Q: The target is a DUF1934 domain-containing protein from Ammoniphilus.

Target sequence: MKQVKINIQTNMRQQGQSLEQICQGKFFARAEGWNLVYQEDLGDNQKVSTTVKLQNGMATITRTGAVRMRQEFKPGQTTKGNYQSPYGLMQMETKTDEIRWEDRQFFLSYRLKLNGDDMGRYEVTMEMEDYDEYSRKS

Starting minibinder: MEKEILEIFLERLRELIERGELEKDKDGYPWARLYMAKNGVMYVLQVFEKDGKIYIELAAIKPAEYPKKLVEIILEA

A: Every structure here is a prediction, and every verdict on binding is computed from those structures rather than measured.

Q: Binder K62, on the third strand, hydrogen-bonds to target Q17. What does K62L do?

A: Predicted binding is essentially unchanged, so lysine stays. Leucine gives up the hydrogen bond and rests against target M12 and Q15, and that packing may offset the loss.

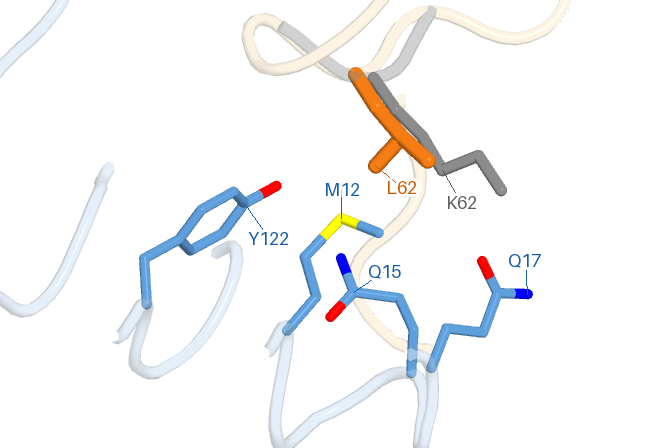
K62L near target M12, Q15 and Q17, with the old side chain gray, the new one orange and target residues blue. In every panel, a dashed line is a polar contact in that particular model; a bond that most other predictions lack is treated as absent in the text.

Q: The binder's loop residue Y66 lies against target L42, Q46, A66, V67 and P86. What about Y66F?

A: The variant is far less likely to bind, by the model, and has no reliable placement on the target. Only the hydroxyl is removed, so a polar group may matter here, although the tyrosine's contacts don't show why.

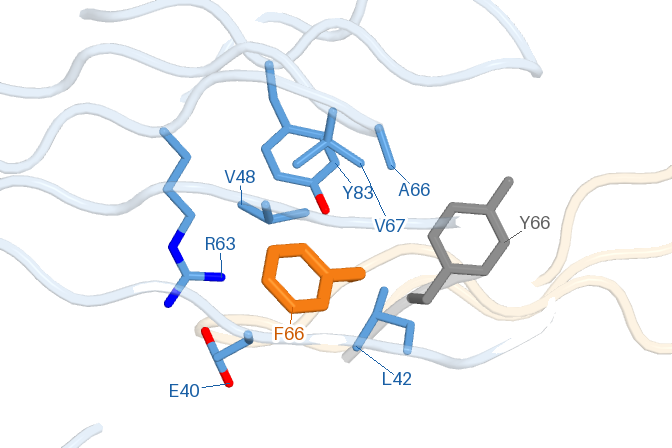
Y66F with target E40, L42, R63, A66 and V67.

Q: On the first strand, binder Y35 touches target M90 and hydrogen-bonds to the backbone of target Y87. How does Y35L fare?

A: The swap makes no real difference to predicted binding and is not kept. Leucine still meets M90 but loses the hydrogen bond. Possibly in compensation, binder M42 reaches M90 too, and binder R33 trades packing on Y87 for a bond to the target's L89 backbone.

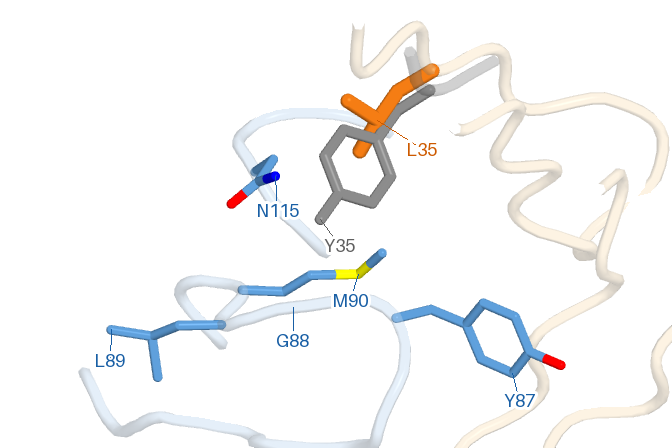
Y35L with target Y87, L89 and M90.

Q: Further along that strand, binder A37 sits against target D117. What happens with A37H?

A: Predicted binding is reduced. Histidine touches target M119 as well as D117, but the ring probably crowds a spot suited to a small side chain.

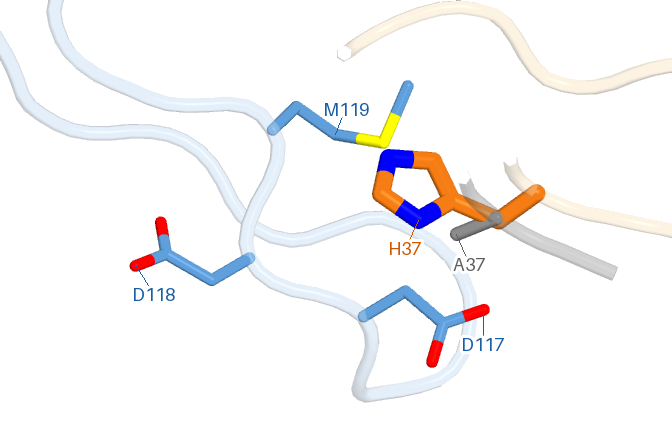
A37H with target D117, D118 and M119.

Q: Binder G40, in a loop, hydrogen-bonds through its backbone to target Q15. And G40M?

A: The modelled interface improves, and G40M enters the working design. The backbone bond survives, while methionine settles against target Q14, D118 and M119. Its flexible, nonpolar side chain likely covers surface that glycine leaves bare.

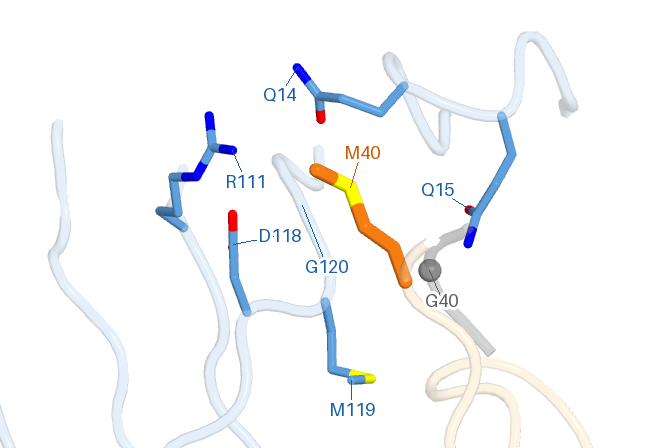
G40M with target Q14, Q15, D118 and M119.

Q: Back at binder A37, beside target D117, what does A37F give?

A: Predicted binding is sharply reduced, and no dependable arrangement of the complex emerges. As with histidine, bulk is the likely problem, and a hydrophobic ring is also a poor partner for aspartate.

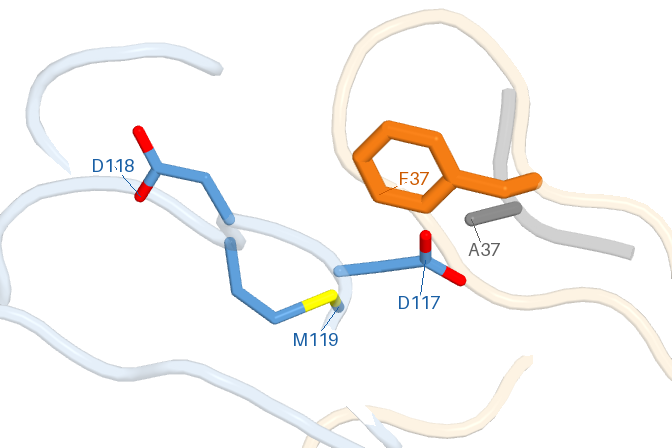
A37F with target D117, D118 and M119.

Q: Binder V44, on the second strand, packs against target Y87. What comes of V44L?

A: It is predicted to diminish binding greatly, leaving the binder's position uncertain. Valine is compact and favors strands, and the longer leucine may push into the space Y87 occupies.

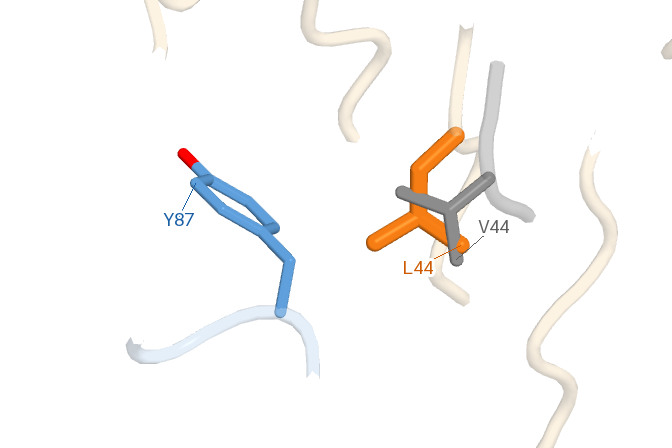
V44L with target Y87.

Q: What if binder A37, still against target D117, is changed by A37D?

A: The modelled interface deteriorates badly, with no trustworthy docking. Aspartate would put negative charge next to D117, so repulsion may add to the crowding suspected for the rings. Alanine stays.

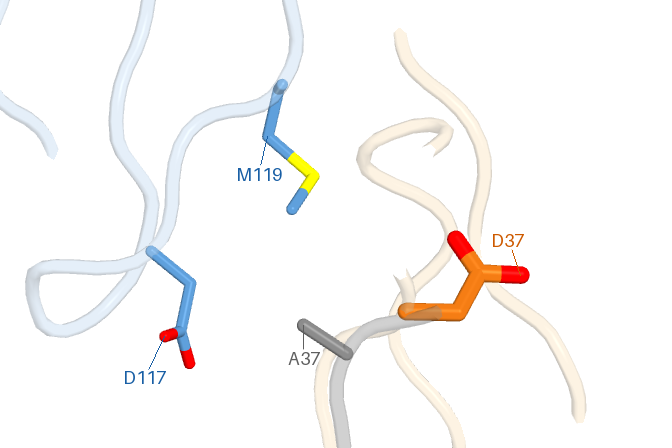
A37D, laid onto the earlier design's pose, with target D117 and M119.

Q: Binder R33, on the first strand, lies along target Y87 and G88 and hydrogen-bonds to the Y87 backbone. What is the effect of R33D?

A: This variant is predicted to bind much more weakly. Aspartate only grazes Y87. It presumably lacks both the reach of arginine and its ability to donate a hydrogen bond to a backbone carbonyl.

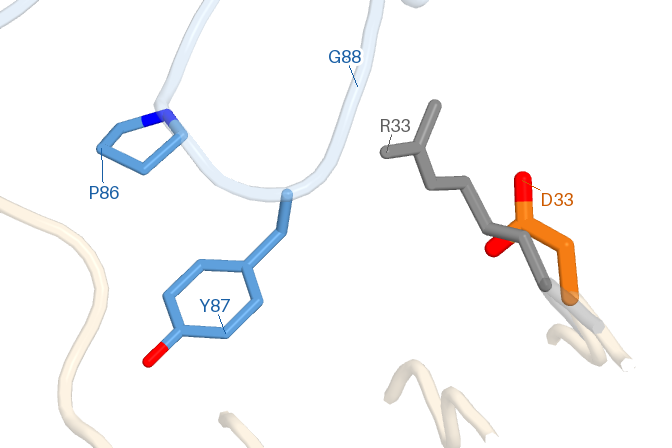
R33D with target P86, Y87 and G88.

Q: In a binder loop, A64 makes only faint contact with target T10 and L19. How does A64P turn out?

A: It is predicted to boost binding and joins G40M in the working design. Proline packs against target T10, and its backbone hydrogen-bonds to target R63. Binder P63 gains a backbone bond to target Y122 but leaves target L112, while binder M40 shifts from target D118 toward G120. Consecutive prolines may stiffen the loop in a shape that fits.

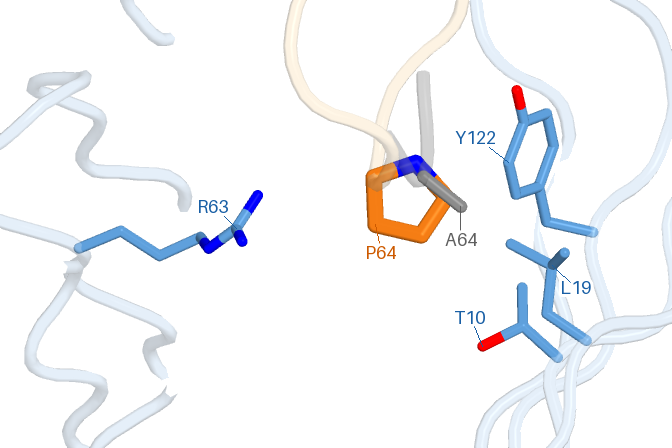
A64P with target T10, L19, R63 and Y122.

Q: Binder Y55, on the third strand, has no consistent contact with the target. What does Y55R change?

A: Predicted binding stays about level, and tyrosine is retained. Arginine finds no lasting partner either, which suggests the position lies outside the interface.

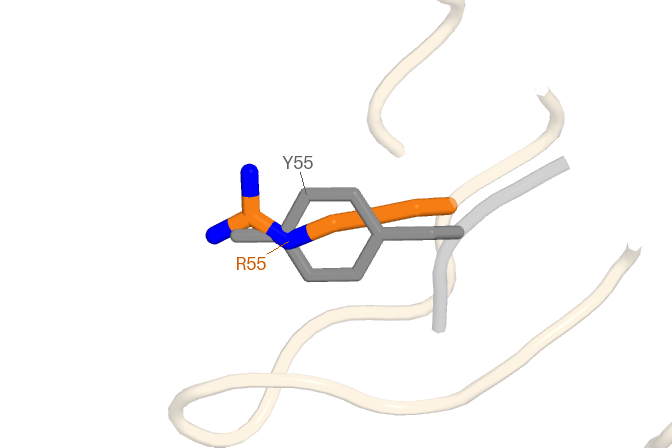
Y55R, with no target residue close enough to be drawn.

Q: Returning to binder R33, which touches target Y87 and G88 and bonds to the Y87 backbone, what about R33Y?

A: The variant is less likely to bind, by the model. Tyrosine touches G88 but makes no bond to Y87. Binder Y35 moves off target Y87 and M90 onto N115, and binder V44 loses Y87 too. Taken with R33D, this suggests arginine's long, hydrogen-bonding side chain helps seat the target loop.

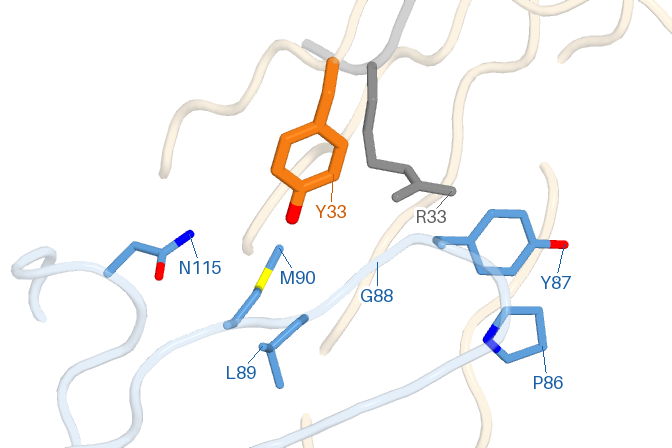
R33Y with target Y87, G88, M90 and N115.

Q: Binder P64 touches target T10 and bonds through its backbone to target R63. What follows from P64K?

A: Predicted binding is reduced, so proline stays. Lysine reaches target T10 and Y122, and binder P63 takes over the R63 bond and regains target L112. However, P63 leaves target Y83, and binder K62 loses target M12 and Q17. Like alanine, lysine probably holds the loop less firmly than proline.

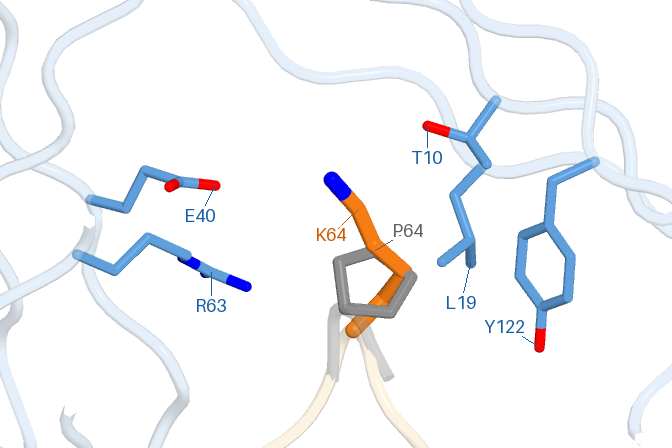
P64K with target T10, R63 and Y122.

Q: Binder E57, on the third strand, just brushes target Y87. How does E57M do?

A: The modelled interface deteriorates. Methionine hardly reaches Y87 either, and binder Y35 loses its bond to that residue's backbone. Since Y35L gives up the same bond at no apparent cost, the contacts don't fully explain this result.

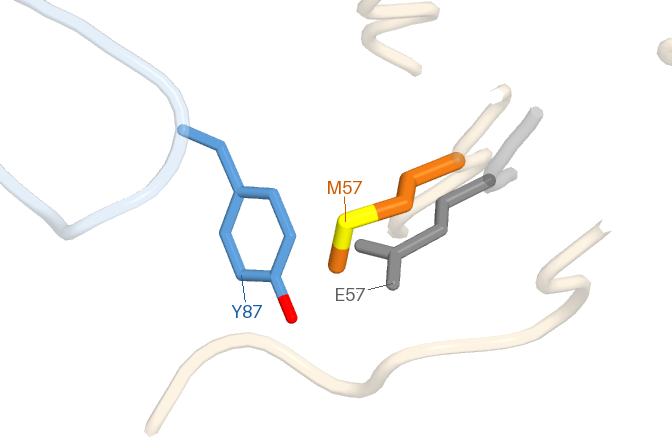
E57M with target Y87.

Q: Binder Y66 spans target L42, Q46, A66, V67 and P86. What does Y66N do there?

A: It is predicted to bind more weakly. Asparagine hydrogen-bonds to target E40 and R63, but of the tyrosine's packing partners keeps only L42. Binder P63, P64 and P67 pick up target L112, Y122 and V67, respectively, without making up the difference. Alongside Y66F, this suggests the site favors a ring and a polar tip together.

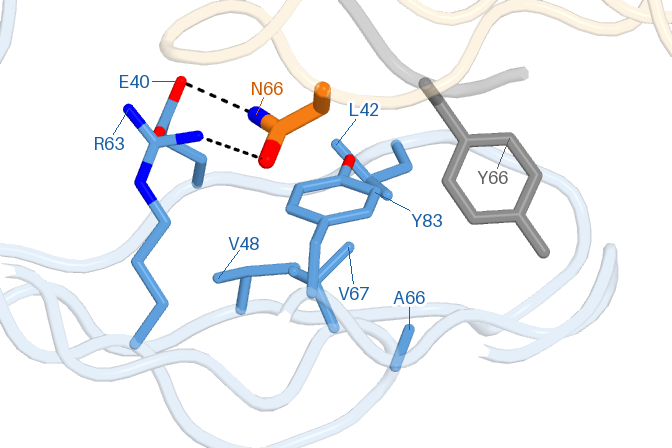
Y66N with target E40, L42, R63 and V67.

Q: In the same loop, binder E65 rests against target L19. What happens with E65R?

A: Predicted binding is improved, and the swap enters the working design. Arginine hydrogen-bonds to target Q17, replacing binder K62, which now bonds to the target's M119 backbone. Binder M40 regains target D118 and binder P63 regains L112, while the backbone bonds from M40 to target Q15 and from binder P64 to target R63 disappear. Arginine's reach and hydrogen-bond donors may suit Q17, though with so much shifting the cause is uncertain.

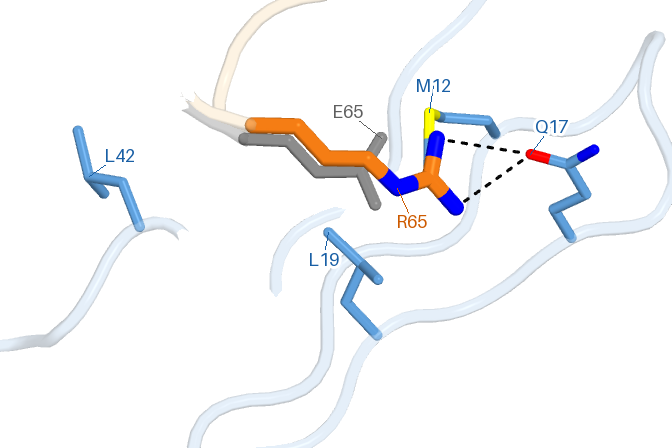
E65R with target M12, Q17, L19 and L42.

Q: Which design comes out best overall?

A: The one carrying G40M+A64P+E65R. It is predicted to bind far more tightly than the starting design, and its interface is modelled with confidence.

Final sequence: MEKEILEIFLERLRELIERGELEKDKDGYPWARLYMAKNMVMYVLQVFEKDGKIYIELAAIKPPRYPKKLVEIILEA

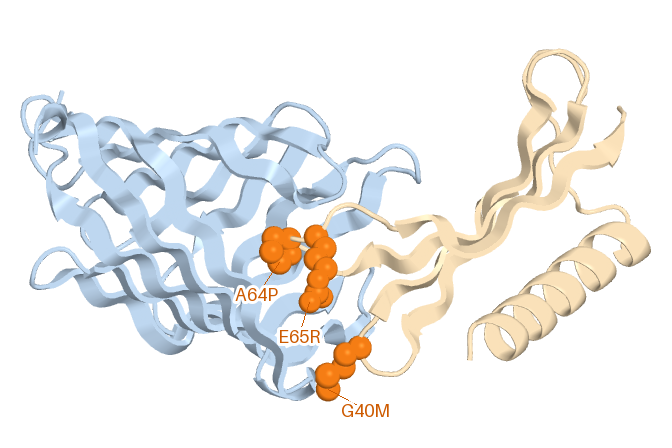
The final complex, with the target pale blue, the binder pale orange and the side chains that differ from the start as orange spheres.

Q: What does this target want from a binder?

A: The predictions favor a close fit around target Y87, which binder R33, Y35, V44, Q46, A59 and P67 surround. They prefer long, hydrogen-bonding arginine at 33, compact valine at 44 and glutamate nearby at 57.

Near target D117 and M119, they favor small alanine at binder position 37 and flexible methionine at 40. Binder M42, I61 and P63 add nonpolar packing across target Y83, M90, L112 and L114, although no swap tests them.

In the binder loop after the third strand, the model favors rigid proline at 64 against target T10 and Y122, arginine at 65 toward target Q17, and tyrosine at 66, with both ring and hydroxyl, against target L42 and V67. Binder positions 35, 55 and 62 look more forgiving, each on the evidence of a single swap.

The predictions argue against rings or negative charge at binder position 37, leucine at 44, aspartate or tyrosine at 33, methionine at 57, lysine at 64, and phenylalanine or asparagine at 66.